Molecular recognition of a DUF4332 domain by a minibinder

A lone histidine stood among the glutamates and lysines of a mostly helical patch on the target, a DUF4332 domain-containing protein from Chloroflexota. A 70-residue minibinder was modeled against this patch. All structures and effects on binding described here were computed, and none was tested by experiment.

Target sequence: MSDHISKIKGMEPEVQSKLEAEGIHHTDHLLEHAKTDKQRADLAKKVGSTSHAIKEYANRADLMRLKGVGGDFANLLEEAGVNSTKELQHRTAENLQVKLAEIHTTQKIAHHAPTLAQVTEWIAEAKTLSKTAAE

Starting binder sequence: MKKMTLEEAKAKVQEFYDKNKKEVDKYRAAGKVPDPIPYKRESEFVEELVDKYGFTDEEEDILLQVMFGQ

A model of the two together, with the target as the first chain:
């Protein structure tokens, strides 16, 4: 499921407006235009941002492909060190859920910590996305 | 310039994991929440090895599994 880029946390309104002017309105559009270092640098120049910021937005967009992962949960996952679905597939659900719950108690990014069942499903989805992309 | 083999990289990742686990376990044993910075460094460490030494996507998956599959 693709979301509007307005749901990506940390994006300044002017950057969003310029992305929209380039035809990028949804998370899947952003991912398509930000796959490589060169693409990110080119896009950053066009919208008055940095390659680093574009990579962060793309990372969040990637995580938001997971069912039930919106902007807040994508941000929480990043705080636990999860920057992509490629990496997420290697996590163990119990260990990751513990880390997310710990971060939630100190950083009120989301309304609640994700459940073990949710994290388990996200990891399973990440494995499916990786296999589809690789083979 | 010396290239790092996949086996050398796996050993570096294991060493990093062991160090971080020791710190996290220390906080949890004290009933405290670890600083999230060590969690971010785990992913960054693997990414830095892959970028610096040019490991393939498949080799990166192996390194990620060492860091996070334990």
């Amino acid at each position: 499921m693709s979301d509007h880029i307005s749901k990506i946390k940390g994006m300044e309104p002017e950057v969003q407006s310029k992305l929209e002017a380039e035809g990028i309105h949804h998370t899947d559009h952003l991912l398509e235009h930000a796959k490589t270092d060169k693409q990110r640098a080119d896009l950053a120049k066009k919208v008055g941002s940095t390659s680093h910021a574009i990579k962060e937005y793309a990372n969040r967009a990637d995580l938001m492909r997971l069912k039930g992962v919106g902007g807040d949960f994508a941000n929480l996952l990043e705080e636990a060190g999860v920057n992509s679905t490629k990496e997420l597939q290697h996590r163990t659900a119990e260990n990751l859920q513990v880390k997310l719950a710990e971060i939630h108690t100190t950083q009120k990014i989301a309304h609640h910590a994700p459940t073990l069942a949710q994290v388990t499903e996200w990891i399973a989805e990440a494995k499916t996305l990786s296999k589809t992309a690789a083979e | 310039m010396k290239k790092m083999t996949l086996e050398e990289a796996k050993a570096k990742v294991q060493e990093f994991y062991d160090k971080n686990k020791k710190e996290v376990d220390k906080y949890r044993a004290a009933g405290k929440v670890p600083d999230p910075i060590p969690y971010k460094r785990e992913s960054e460490f693997v990414e830095e090895l892959v970028d610096k030494y040019g490991f393939t996507d498949e080799e990166e998956d192996i390194l990620l599994q060492v860091m996070f599959g334990q």

The binder's third helix lay against that histidine, H90, and the nearby K86. Its second helix faced the target's E79, A80 and K99, while its first helix and the following loop reached the target's E102. Each design was made from the current lead, initially the starting binder, and compared with it. All mutations were in the binder.

1. The mutation V33R replaced a loop valine that rested against the target's E102 and T106. Predicted affinity was essentially unchanged, and the starting binder remained the lead. R33 hydrogen-bonded to T106, but the binder's P34 and P36 lost their contacts with the target's E102 and I103, so the new bond may have merely offset lost packing.

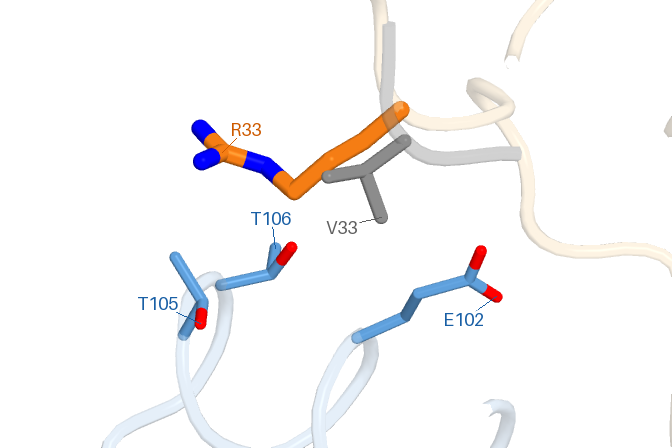
V33R near the target's E102, T105 and T106, with the old side chain in gray, the new one in orange and target residues in blue. Only one of the repeated predictions is pictured each time, with dashes for its possible hydrogen bonds; a bond that most other predictions lack is treated as absent in the text.

2. K32I in the loop and E44R in the second helix altered residues that had no persistent contact with the target. The pair produced a predicted gain and became the current lead. Neither new side chain engaged the target, so contacts did not explain the gain, and neither mutation could be credited separately.

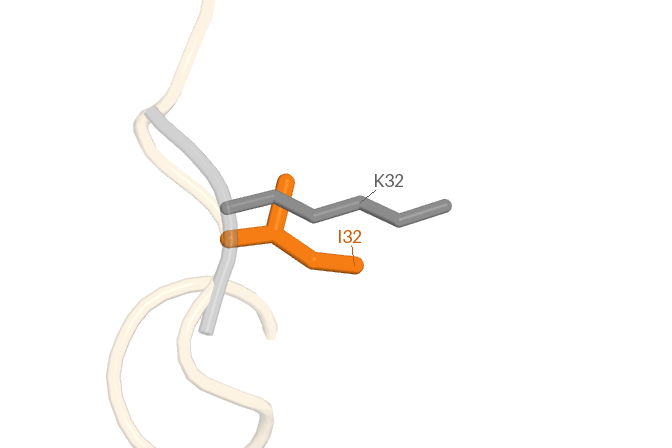
K32I, with no target residue near enough to be drawn.

3. E42R reversed the charge of a second-helix residue paired with the target's K99, and Q70R replaced the terminal residue, whose backbone hydrogen-bonded to the target's N95. The calculation strongly disfavored this design. No reliable binding arrangement emerged. Repulsion between R42 and K99 was a plausible cause, although Q70R could also have contributed.

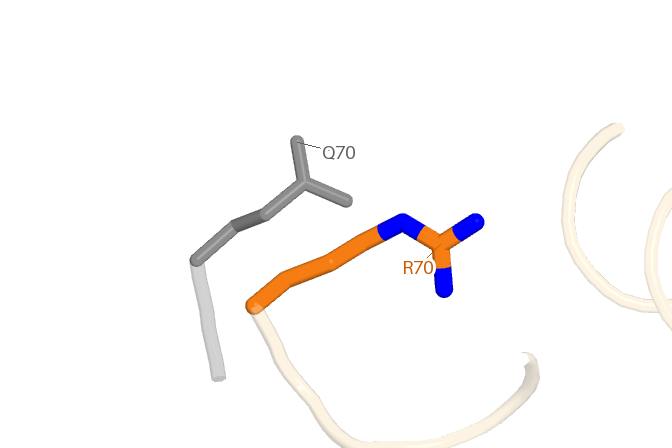
Q70R, with no target residue within drawing range.

4. In the second helix, K40 lay against the target's E79 and formed a salt bridge with it, while E47 paired with the target's K55. With K40I and E47S together, predicted affinity decreased. I40 only grazed the target's E79 and G81, and S47 made no lasting contact. The missing charge pairs probably accounted for the loss, in unknown proportions.

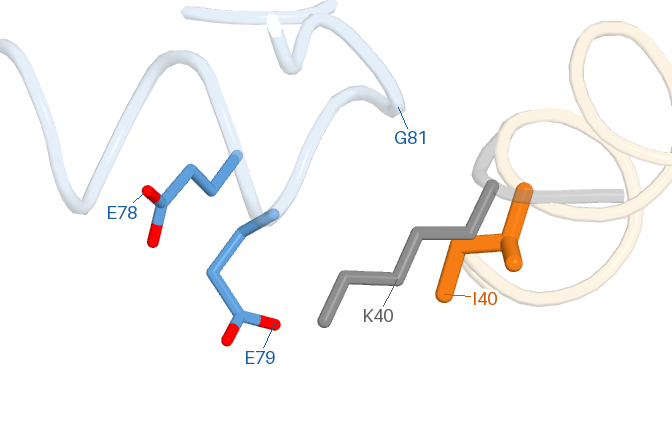
K40I beside the target's E78, E79 and G81.

5. F68E changed a third-helix phenylalanine that packed against the target's H90 and R91, and G69S changed the next residue, which brushed the target's H90 and T92. A large predicted loss followed. The model could not place the binder with confidence. A carboxylate might have seemed a suitable partner for R91, but it offered no flat surface like the ring it replaced. The serine may also have restricted the backbone.

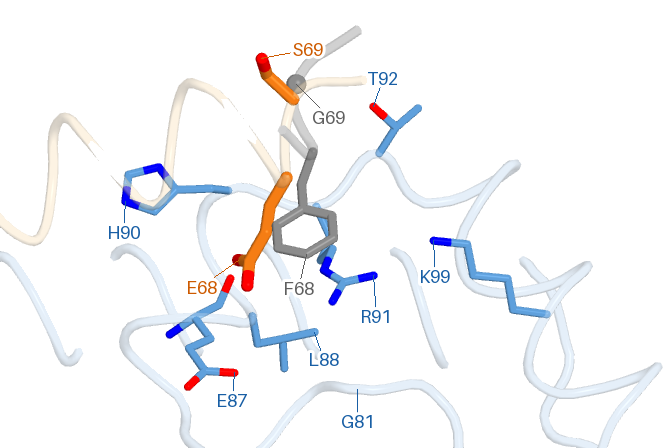
F68E and G69S among target residues including E87, H90, R91 and T92.

6. R28E reversed the charge of the first-helix arginine that formed a salt bridge with the target's E102. The predicted effect was strongly negative. E28 lay close to E102, and the binder also lost the packing of V33 on E102 and the backbone bond from Q70 to the target's N95. Turning attraction into repulsion appeared to loosen the interface beyond the mutated position.

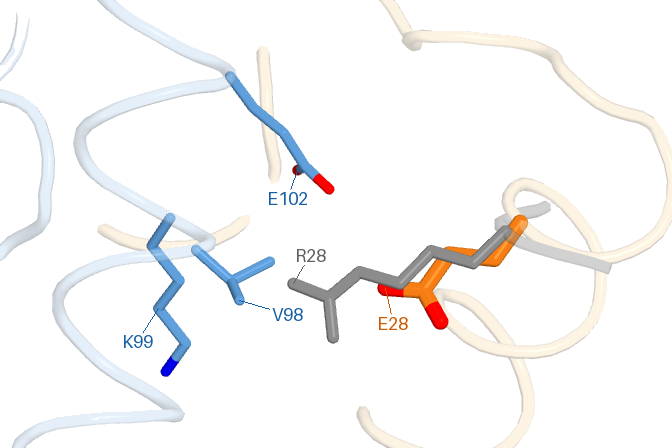
R28E facing the target's V98, K99 and E102.

7. R28M removed the charge that paired with the target's E102. It came with D61E, which lengthened a third-helix aspartate that formed a salt bridge with the target's K86 and both hydrogen-bonded to and packed against H90. Predicted affinity fell sharply. The complex had no dependable geometry. Methionine could not supply the arginine's charge, and the longer acid may have fitted poorly, but the two effects could not be separated.

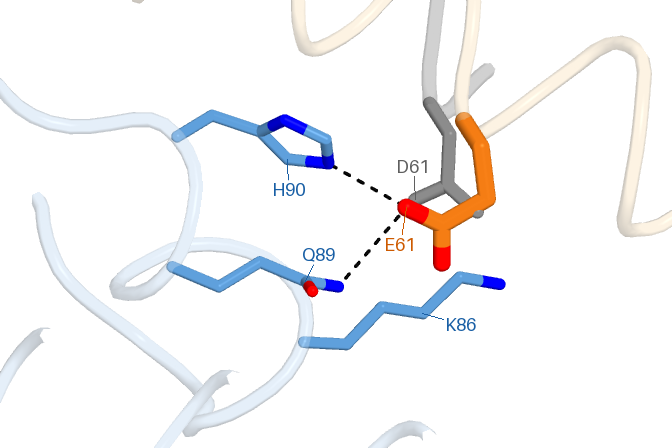
D61E next to the target's K86, Q89 and H90.

8. F68K, made alone, exchanged the ring lying on the target's H90 and R91 for a flexible, positive side chain. This design was heavily disfavored by the calculation. Again the binder's placement was uncertain. Since designs with either charge at position 68 had fared badly, the likeliest requirement was for an uncharged, broad surface to lie against the histidine and arginine.

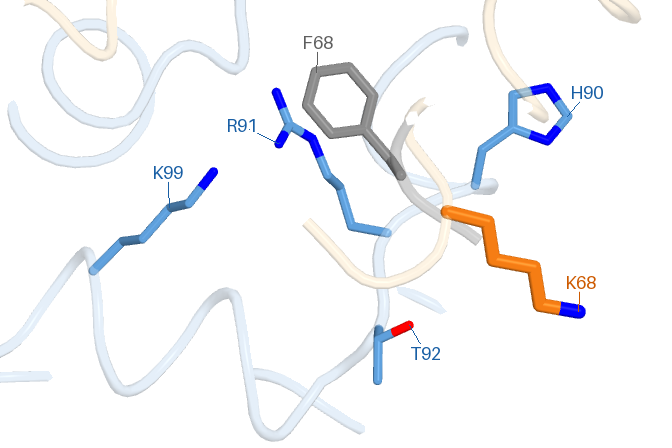
F68K with the target's H90, R91, T92 and K99.

9. P38L replaced a proline early in the second helix that made no sustained contact with the target. Predicted affinity increased greatly, and this design became the current lead, retaining K32I and E44R. L38 made no sustained contact either, so the explanation was not evident at the interface. Leucine favors helices and has the backbone amide hydrogen that proline lacks, so it may have steadied the segment carrying the binder's Y39, K40 and E42.

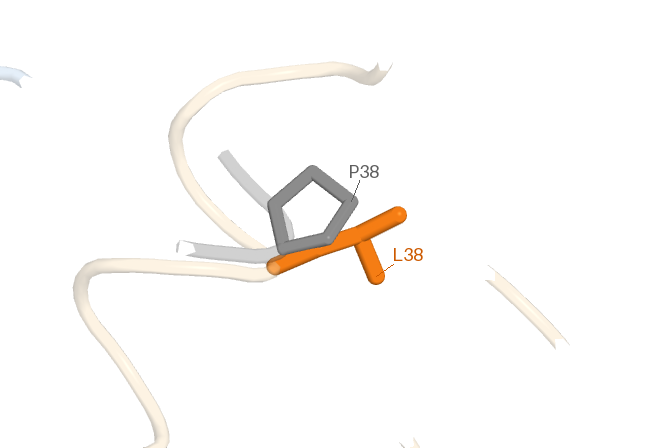
P38L, with no target residue close enough to appear.

10. Y39 in the second helix packed against the target's A80 and K99 and hydrogen-bonded to E102. The mutation Y39Q brought a predicted loss. Glutamine still touched A80 and K99, but its hydrogen bond went to K99 instead. That bond apparently did not make up for losing the ring and the link to E102.

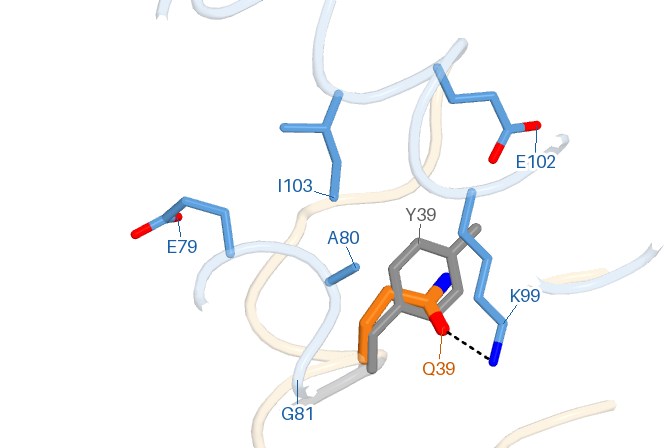
Y39Q surrounded by target residues including A80, K99, E102 and I103.

11. Y39M put a flexible, nonpolar side chain in place of the same tyrosine, with its packing on the target's A80 and K99 and its bond to E102. The predicted effect was negative. Methionine preserved the packing partners but made no hydrogen bond, suggesting that hydrophobic contact alone was insufficient.

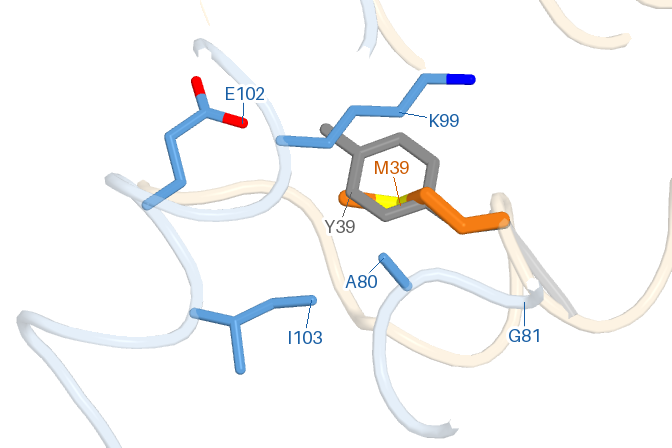
Y39M near the target's A80, K99, E102 and I103.

12. R28I and E42R together changed the binder's salt-bridge partners for the target's E102 and K99. The predicted loss was large. I28 no longer held any contact, R42 sat near the like-charged K99, and the binder's P34 came away from E102. New packing between the binder's L64 and the target's K86 evidently did not compensate. Disruption of both neighboring charge pairs was the probable cause.

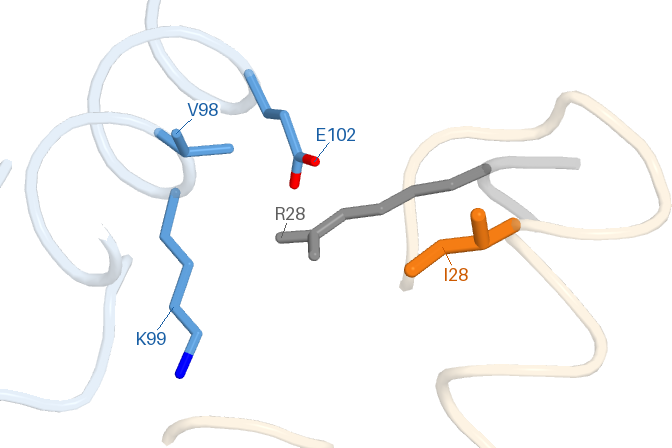
R28I opposite the target's V98, K99 and E102.

13. D61F substituted an aromatic ring for the aspartate that bridged the target's K86 and H90. Predicted affinity decreased. F61 packed on H90 but made neither polar interaction. The binder's E60 switched from packing on K86 to forming a salt bridge with it, while the backbone bond from the binder's D57 to K86 disappeared. A short acid seemed better suited to engaging both target residues at once.

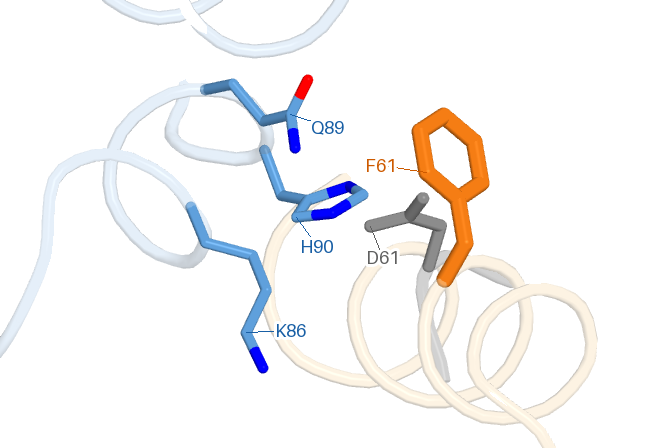
D61F alongside the target's K86, Q89 and H90.

14. Y39R introduced a positive charge where tyrosine had contacted the target's A80, K99 and E102. The calculation disfavored it. Rather than pairing with E102, the arginine hydrogen-bonded to the backbone of the target's E79 and packed on A80 and I103. Every replacement for Y39 had thus given up both the ring and the E102 bond, and either could have mattered.

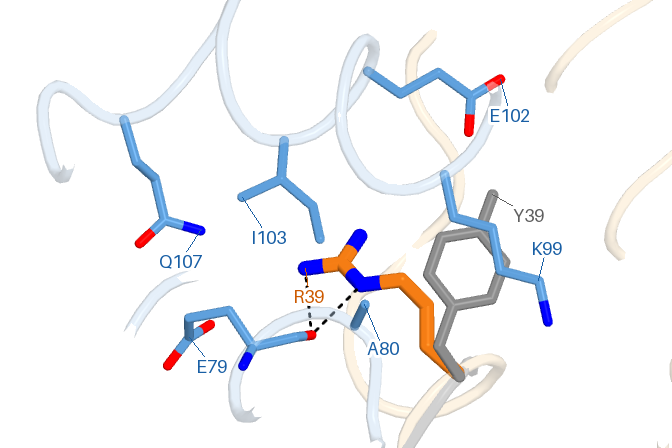
Y39R among target residues including E79, A80, E102 and I103.

15. E42A trimmed away the carboxylate that paired with the target's K99. The result was a predicted loss. A42 made no regular contact, and the binder's F68 also ceased to pack on the target's H90. This single mutation suggested that the acid was useful in itself, beyond simply keeping a positive charge away from K99.

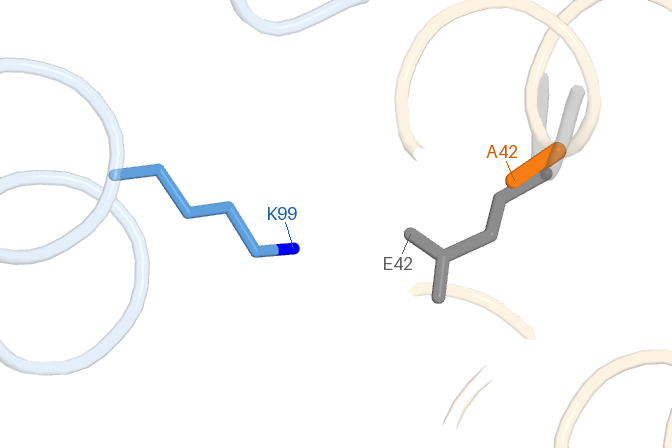
E42A across from the target's K99.

16. K26A changed a first-helix lysine with no stable target contact, and K40R changed the lysine that packed on and paired with the target's E79. The predicted effect was neutral, and the current lead was kept. A26 remained out of contact, while R40 preserved the interactions with E79 and also touched the target's G81. Either basic side chain appeared able to serve there.

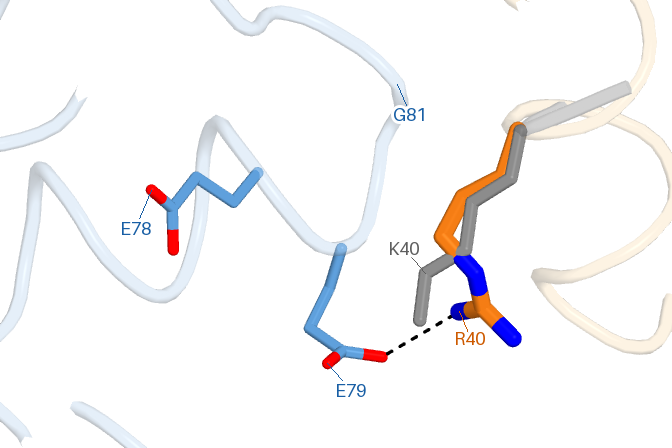
K40R beside the target's E78, E79 and G81.

17. Q65E converted a third-helix amide, hydrogen-bonded to the target's H90, into an acid. Predicted affinity stayed about level, and the mutation was not carried forward. E65 kept the bond, probably because both side chains offered an oxygen acceptor at a similar reach.

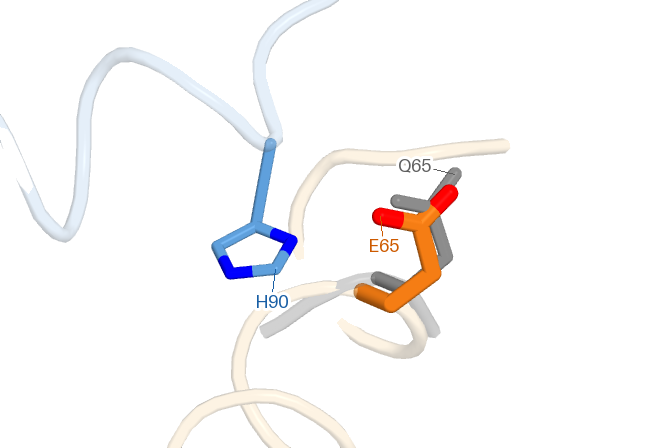
Q65E next to the target's H90.

18. V33I enlarged the loop residue resting on the target's E102 and T106, and I37E changed a second-helix residue with no consistent target contact. The calculation showed no clear preference, so the current lead stood. I33 extended its packing to the target's T105, but the binder's P34 lost contact with E102, and E37 found no partner. As with V33R, one contact may have been traded for another.

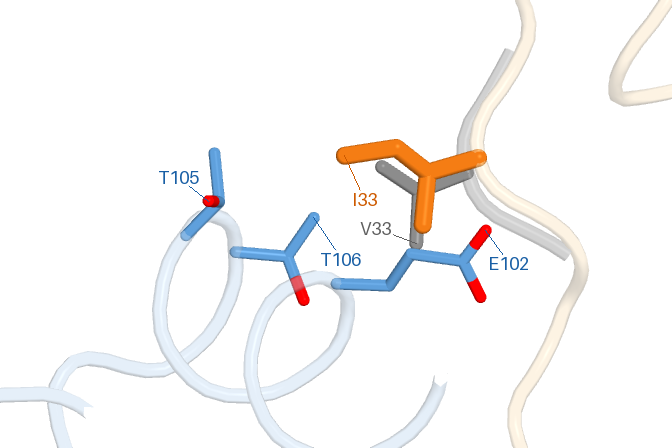
V33I against the target's E102, T105 and T106.

The best design overall was the ninth, carrying K32I, P38L and E44R. Its interface was modeled with confidence, and its predicted affinity was far above that of the starting binder.

Final binder sequence: MKKMTLEEAKAKVQEFYDKNKKEVDKYRAAGIVPDPILYKRESRFVEELVDKYGFTDEEEDILLQVMFGQ

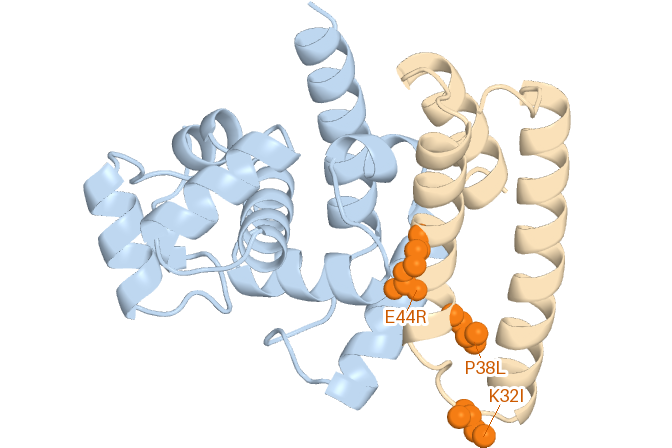
The final complex, with the target in pale blue, the binder in pale orange and the side chains that differ from the start as orange spheres.

The predictions favored a binder that matched this target's charges: arginine at position 28 for the target's E102, glutamate at 42 for K99, and aspartate at 61 for K86 and H90. Lysine or arginine at 40 and glutamate at 47 complemented the target's E79 and K55, although those charges were only removed together. Aromatic side chains were preferred at 39, where tyrosine lay on the target's A80 and K99 and bonded to E102, and at 68, where phenylalanine covered H90 and R91. The binder's S43 and L64 also contacted the target's E87 but were never varied, while positions 33 and 65 tolerated the substitutions tried.

The calculations argued against placing like charges opposite the target's E102 or K99, putting a charge at binder position 68, or trading the polar contacts of 39 and 61 for packing alone. The predicted gains came from residues without persistent target contacts, most clearly leucine for proline at 38, which favored keeping the contacting side chains and refining the scaffold that held them.